Researcher: The target is N-acylglucosamine-6-phosphate 2-epimerase from Bacillales: METTLNKMLLCEKMSIIASLPENRIDLAQAAIDAGVDGLKFHINVSHRASGNEFKDVAYYLEMFGEVRRKFSGPIGLVIGDEIEKVLGTNTKQLKELGFNYYSLYAKDIGSKMLLQNDLERTVAVNDKFCIEKVRMIESFNIQAVELSIVKKEDYGSPLNFEDLITYKSYRDNTKLPLIVPSQKNLVPDDMVILQEIGINAVMLGAVTIGSTVESIFEKISRFTKK

The starting binder is a nanobody: QVQLVESGGGLVQAGGSLRLSCAASGFTLKDYNTHWYRQAPGKEREWVAAIIPNNDHTHYADSVKGRFTISRDNAKNTVYLQMNSLKPEDTAVYYCNVFKYRGGFIVADYWGQGTQVTVSS

Folding the sequences together gives this model.
Amino acid sequence: METTLNKMLLCEKMSIIASLPENRIDLAQAAIDAGVDGLKFHINVSHRASGNEFKDVAYYLEMFGEVRRKFSGPIGLVIGDEIEKVLGTNTKQLKELGFNYYSLYAKDIGSKMLLQNDLERTVAVNDKFCIEKVRMIESFNIQAVELSIVKKEDYGSPLNFEDLITYKSYRDNTKLPLIVPSQKNLVPDDMVILQEIGINAVMLGAVTIGSTVESIFEKISRFTKK
Amino acid sequence: QVQLVESGGGLVQAGGSLRLSCAASGFTLKDYNTHWYRQAPGKEREWVAAIIPNNDHTHYADSVKGRFTISRDNAKNTVYLQMNSLKPEDTAVYYCNVFKYRGGFIVADYWGQGTQVTVSS
């Protein structure tokens, strides 16, 4: 039975979400085999430095359909990397394709999208976001905040006490569920302290799980077995 | 009662083969994830291979891929690790781990006692 994003995040156990570096069935299957609670994919995202390119949803219909049939947890979607790419999105279509929520930075969510409630929503905040504003998000139909607050120069380094203080500050400034993405190189033991400070989920991306079938399976398995 | 018994370890020369067995009683292995781990003296335990219950997908650590094969015989309620082209670096105690996901939690996390594999040069 399919679980909503909200239901998953309110579970007593910290949730583990895989953010996949490519929209490929073999990578998704590896994450499913490793026991993730949720999946997140990307469309309409372009990365000049890496050369990775995510096309529109129509390119991936067969793959997304197969994943939905195989996976009972929530499936999220980054729907673009700038507001101009996002403004025309048919959220009813995305719901019909089996997505449960979309994920965007605050600057990329068009005001009209907040009137559409076909999907749940997460809002990502960056290192320049004013923490005092996080509680204002509670006035909108947003189901969780993604704490993408690590500076780029610190990507891939170990989780440290400064990170924990920052995450705790967000916890104390909102009642919304909080998701920590693996901008730092997270290890399974990090889940203990993250849960203790009130984080609801970790979102494991390429920094932590790599980009290959076996790396994704093995690295995620370390977290789901913890 | 639930039991998980490993066997098949031993002393073998480099280049040789062994087949490890992980036999279960008191539950049906078909419904469970089975992982093999190994631990050499003074080293951390490392993951070796896995077989997944619903689709029988197999996964291997890079260090053993192409040399080791994990399989399950449902009639005998046993998982095997066929180890070919053995190297001295494969010397370790091998552990079978069986577990199931339910509602996002690990349940029924069973470990065998281990079986020694020693590969001489």

How does it sit?

Modeller: Structures and outcomes here come from computational prediction, not from an assay. Numbering is sequential along each chain, with no antibody scheme.

The site is mostly helical. Binder H35, W47, A50, I52 and H59 gather around target F217, while N55, H57 and H59 in CDR2 hydrogen-bond to target D33. Framework K65 forms a salt bridge with target E214. In CDR3, Y101 lies against target A34, G35 and T224; N97, F99 and I106 meet target K225; and G104 and F105 reach target K13.

Researcher: What do H59Y in CDR2 and F105Y in CDR3 do?

Modeller: The mutant ranks better and becomes the running best. Y59 keeps the hydrogen bond to target D33 and the packing on A30 and F217, loses its contacts with E214, and adds packing on D33 and V213. Binder H57 stops packing on D33, and Y105 still rests on target K13. The larger ring at 59 may fill its site better, but the two mutations aren't separated.

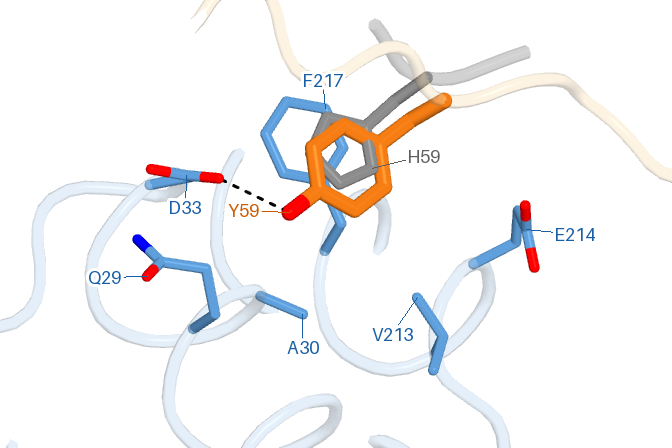
H59Y near target D33, V213 and F217, with the old side chain gray, the new one orange and target residues blue. Dashes in these pictures mark polar contacts in a single prediction; the discussion ignores those that don't recur across predictions.

Researcher: And A50Q with I52Y, both in CDR2?

Modeller: That ranks far worse than the running best. A50 and I52 both touch target F217, and I52 also touches D33. The mutant has no reliable placement, so crowding by the larger side chains is only an inference.

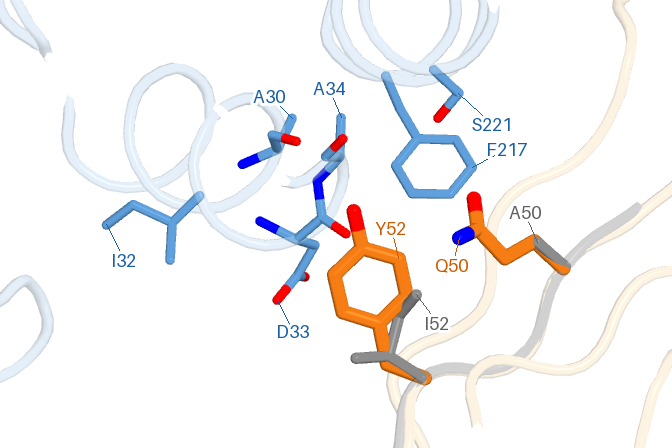
A50Q and I52Y laid onto the earlier pose, near target D33, F217 and S221.

Researcher: How about Y59L with I106E in CDR3?

Modeller: A much weaker binder is expected, and its position is uncertain. Leucine cannot supply Y59's hydrogen bond to target D33. Glutamate might seem a natural partner for target K225, but it replaces I106's nonpolar packing there. Either loss could matter.

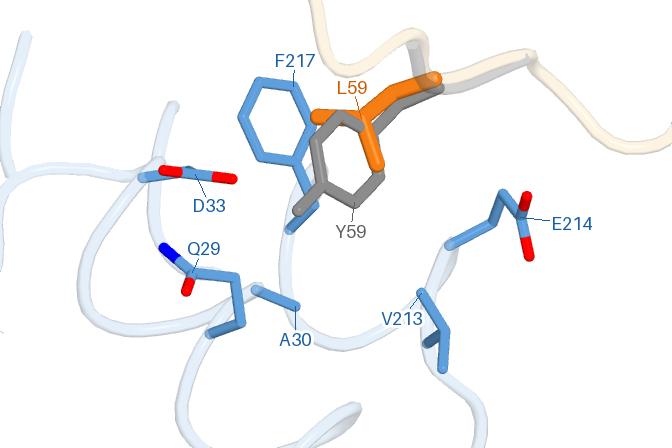
Y59L superposed on the earlier pose, beside target D33, V213 and F217.

Researcher: What happens with H57T and Y101M?

Modeller: They are predicted to impair binding severely. T57 only grazes target D33, where histidine hydrogen-bonds to it and packs on Q29. M101 just brushes target T224, losing tyrosine's hydrogen bonds to T224 and the A34 backbone. Binder N55 also loses its bond to D33. New contacts, including a hydrogen bond from binder Y37 to target K225, don't appear to compensate.

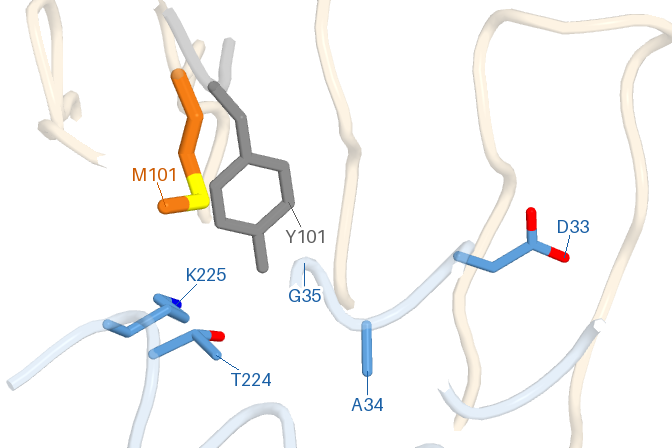
Y101M with target A34, G35, T224 and K225.

Researcher: And Y101Q with Y105E, both in CDR3?

Modeller: The pair ranks worse. Q101 only skims target A34, G35, T224 and K225, without tyrosine's hydrogen bonds, and E105 hardly reaches target K13 despite its opposite charge. Flexible polar side chains seem poor substitutes for the packed rings, though each one's share is unknown.

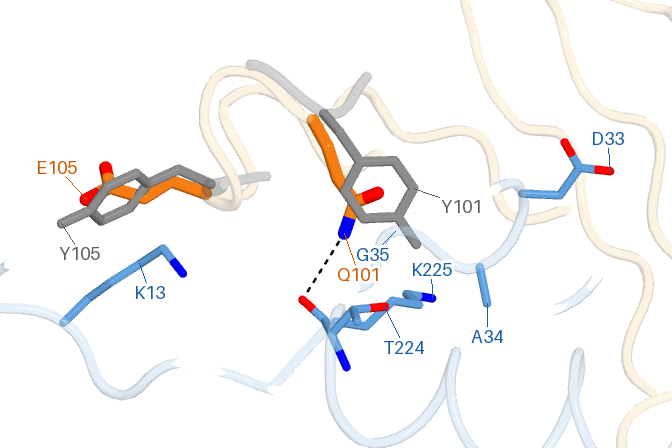
Y101Q and Y105E near target K13, A34, G35 and T224.

Researcher: What does F99Y in CDR3 do alone?

Modeller: It is expected to reduce affinity. Either ring packs on target K225, but other contacts shift. Binder Y101 gains a bond to the target T224 backbone and loses packing on A34, while binder Y59 replaces K65 in packing on target E214. The added hydroxyl may nudge the interface into a poorer fit.

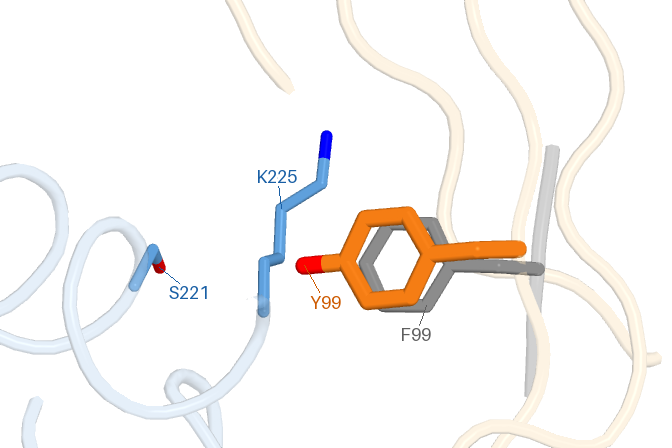
F99Y beside target S221 and K225.

Researcher: How does H57Y with I106R fare?

Modeller: It ranks far worse, with no dependable binding geometry. H57 contacts target Q29 and D33, and I106 lies on target K225. Tyrosine may fit poorly at 57, or arginine may be repelled by that lysine, but the pair cannot tell us which.

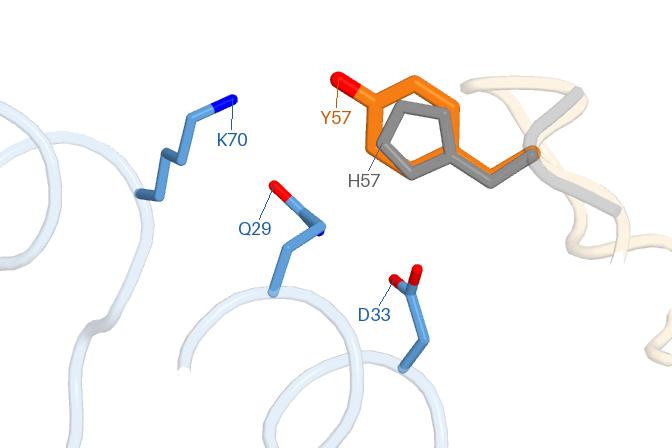
H57Y with target Q29, D33 and K70.

Researcher: And I106L by itself?

Modeller: It is predicted to be strongly deleterious. Isoleucine packs on target K225, whereas leucine holds no stable contact. Binder Y101 also shifts from target A34 and G35 toward K225, bonding to the T224 and K225 backbones. Since the two side chains are isomers, the position of the branch probably matters more than hydrophobicity alone.

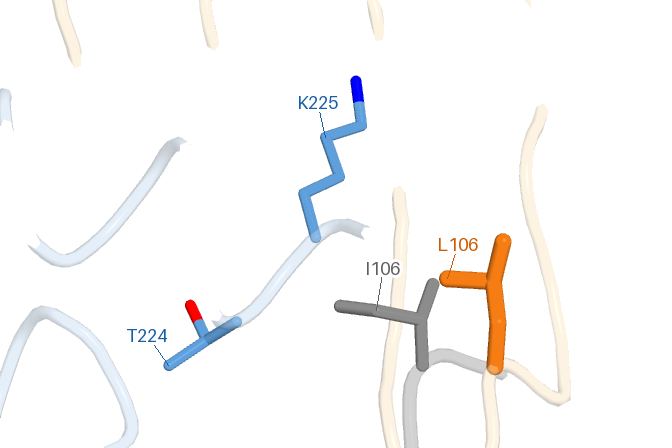
I106L beside target T224 and K225.

Researcher: What about A50S with Y105L?

Modeller: This mutant ranks far worse and cannot be placed with confidence. Serine adds a hydroxyl where alanine meets the nonpolar ring of target F217, and leucine removes the aromatic face that rests on target K13. Both are plausible costs.

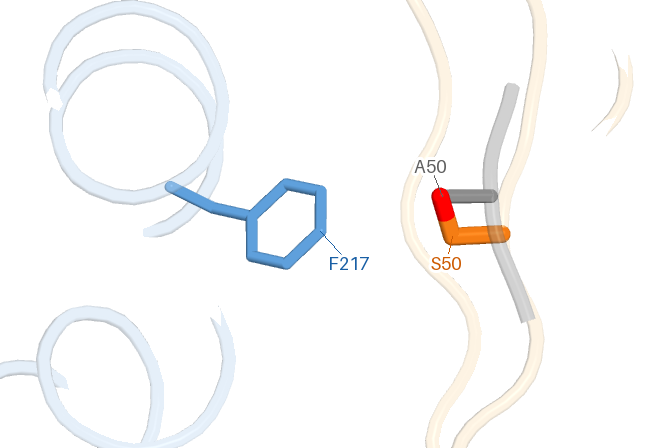
A50S next to target F217.

Researcher: Suppose Y59H restores the starting histidine, alongside Y101L?

Modeller: That is expected to be a weaker binder. H59 keeps the hydrogen bond to target D33 but lacks tyrosine's contact with V213. L101 makes only glancing contact with target A34, G35 and T224, and its side chain cannot hydrogen-bond. Binder H57 regains packing on D33 and binder Y37 bonds to target K225, apparently without making up the difference.

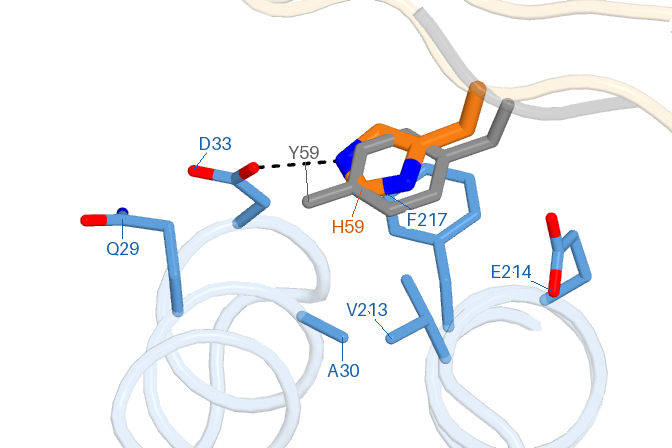
Y59H among target A30, D33, V213 and F217.

Researcher: And A50M alone?

Modeller: It is predicted to impair binding greatly, and no trustworthy pose emerges. Alanine's methyl group already touches target F217, so there is probably no room for methionine, hydrophobic though it is.

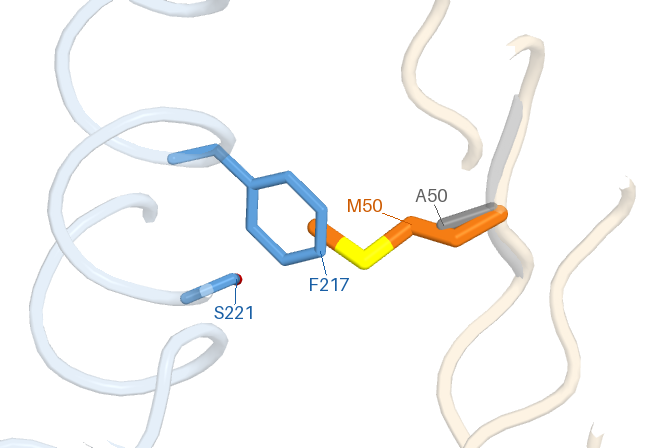
A50M overlaid on the earlier pose, near target F217 and S221.

Researcher: What does Y59I give?

Modeller: It ranks far worse, with its placement unresolved. Tyrosine spans target A30, D33, V213 and F217 and hydrogen-bonds to D33. A shorter, branched hydrocarbon cannot make that bond and presumably covers the patch less well.

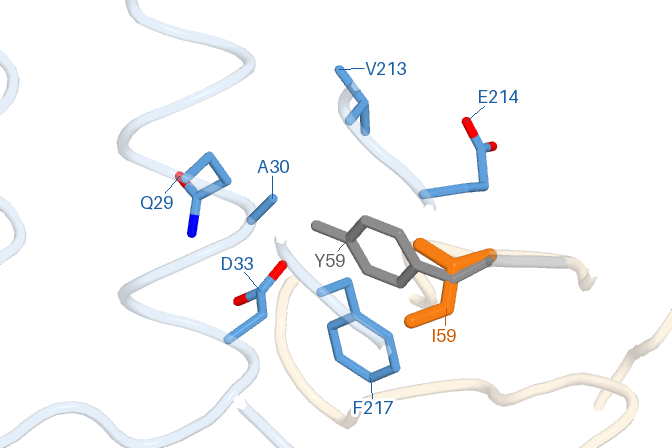
Y59I laid onto the earlier pose, with target A30, D33, V213 and F217.

Researcher: How about N55H in CDR2?

Modeller: It is predicted to improve binding and joins H59Y and F105Y in the running best. Asparagine hydrogen-bonds to target D33, while histidine has no persistent target contact, so the contacts don't explain the gain.

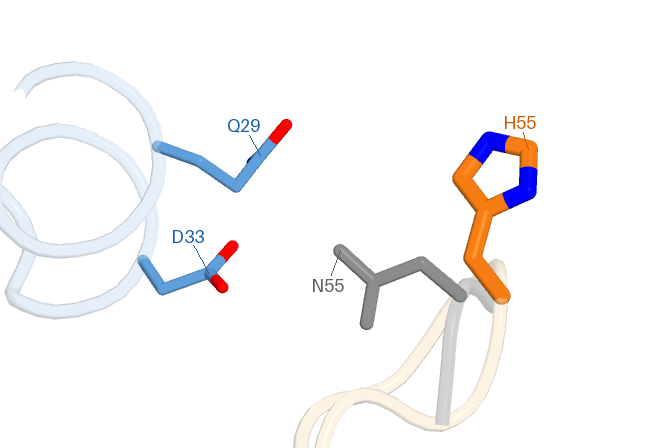
N55H near target Q29 and D33.

Researcher: And Y101H in CDR3?

Modeller: It is expected to reduce affinity sharply. Histidine keeps the bond to the target A34 backbone and the packing on G35 and T224, but loses the packing on A34 and the hydrogen bond to T224. The smaller ring seems unable to engage both sides as tyrosine does, which also fits the methionine, glutamine and leucine mutants.

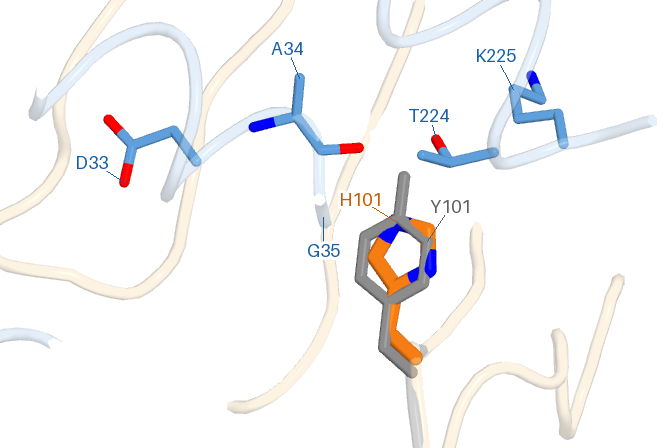
Y101H beside target A34, G35 and T224.

Researcher: What about I52V with H57R, both in CDR2?

Modeller: Together they are expected to enhance affinity, and both enter the running best. The smaller V52 retains isoleucine's packing on target D33 and F217. R57 still lies against target Q29 and replaces histidine's hydrogen bond to D33 with a salt bridge, although it comes close to the like charge of target K70. The charge pairing is a plausible source of the gain, but valine may contribute too.

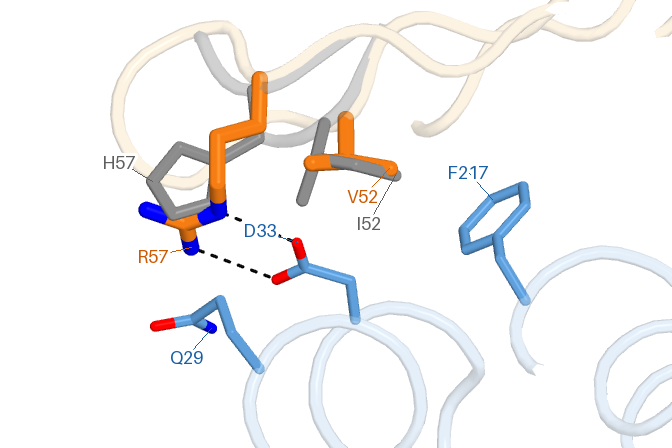
I52V and H57R with target Q29, D33 and F217.

Researcher: What does Y59S do?

Modeller: It ranks far worse than the running best. The nanobody adopts a different pose, with S59 against target L10, in place of tyrosine's contacts around D33 and F217. That suggests the large side chain helps fix the binder's orientation.

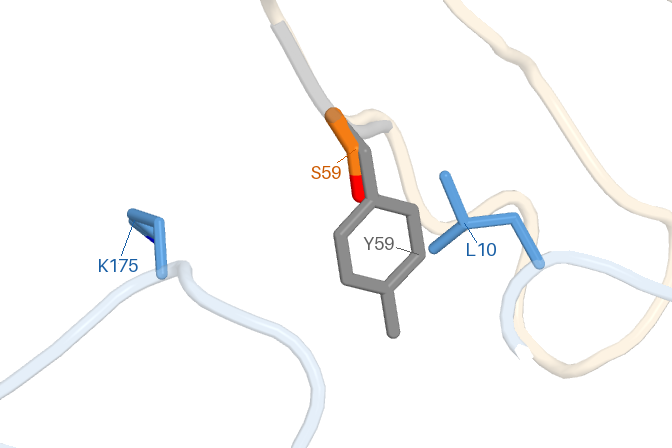
Y59S near target L10 and K175, with the old binder laid onto the new pose.

Researcher: And Y59F?

Modeller: It is predicted to be highly deleterious. Phenylalanine still packs on target D33, V213 and F217, trading A30 for E214, but cannot hydrogen-bond to D33. The binder G104 backbone gains a bond to target K13, which doesn't rescue it. Because only the hydroxyl is removed, its bond to D33 looks important.

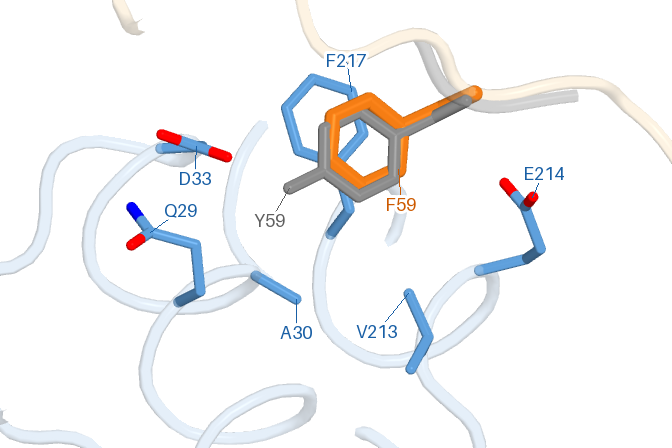
Y59F among target D33, V213, E214 and F217.

Researcher: Which design is best overall?

Modeller: The one carrying I52V, N55H, H57R, H59Y and F105Y. It ranks far better than the start, and its interface is predicted with confidence.

Its sequence is: QVQLVESGGGLVQAGGSLRLSCAASGFTLKDYNTHWYRQAPGKEREWVAAIVPNHDRTYYADSVKGRFTISRDNAKNTVYLQMNSLKPEDTAVYYCNVFKYRGGYIVADYWGQGTQVTVSS

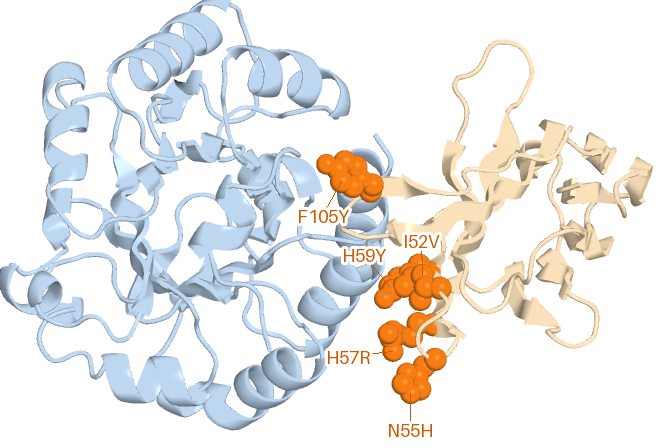
The final complex, with the target pale blue, the binder pale orange and side chains that differ from the start as orange spheres.

Researcher: What does this target want from a binder?

Modeller: Around target F217, the predictions favor close packing from binder H35, W47, a small A50, V52 and Y59. Tyrosine suits 59 best among the residues tried, apparently because it combines a broad ring with a hydrogen bond to target D33. Arginine at 57, favored together with V52, offers D33 a positive partner, as framework K65 does for target E214. Binder position 55 need not bond to D33.

In CDR3, they favor Y101 linking target A34 and T224, with N97 hydrogen-bonding to target K225 and F99 and I106 packing on it. An aromatic residue at 105 seems to suit target K13, though that rests on double mutants.

They disfavor bulk at 50, a hydroxyl at 99, and replacing tyrosine at 59 or 101. Both mutants that put glutamate by a target lysine also rank worse, though each carries a second mutation. Even conservative changes such as Y59F and I106L carry large predicted costs, so exact shape and hydrogen-bond placement appear to count for more than general chemical resemblance.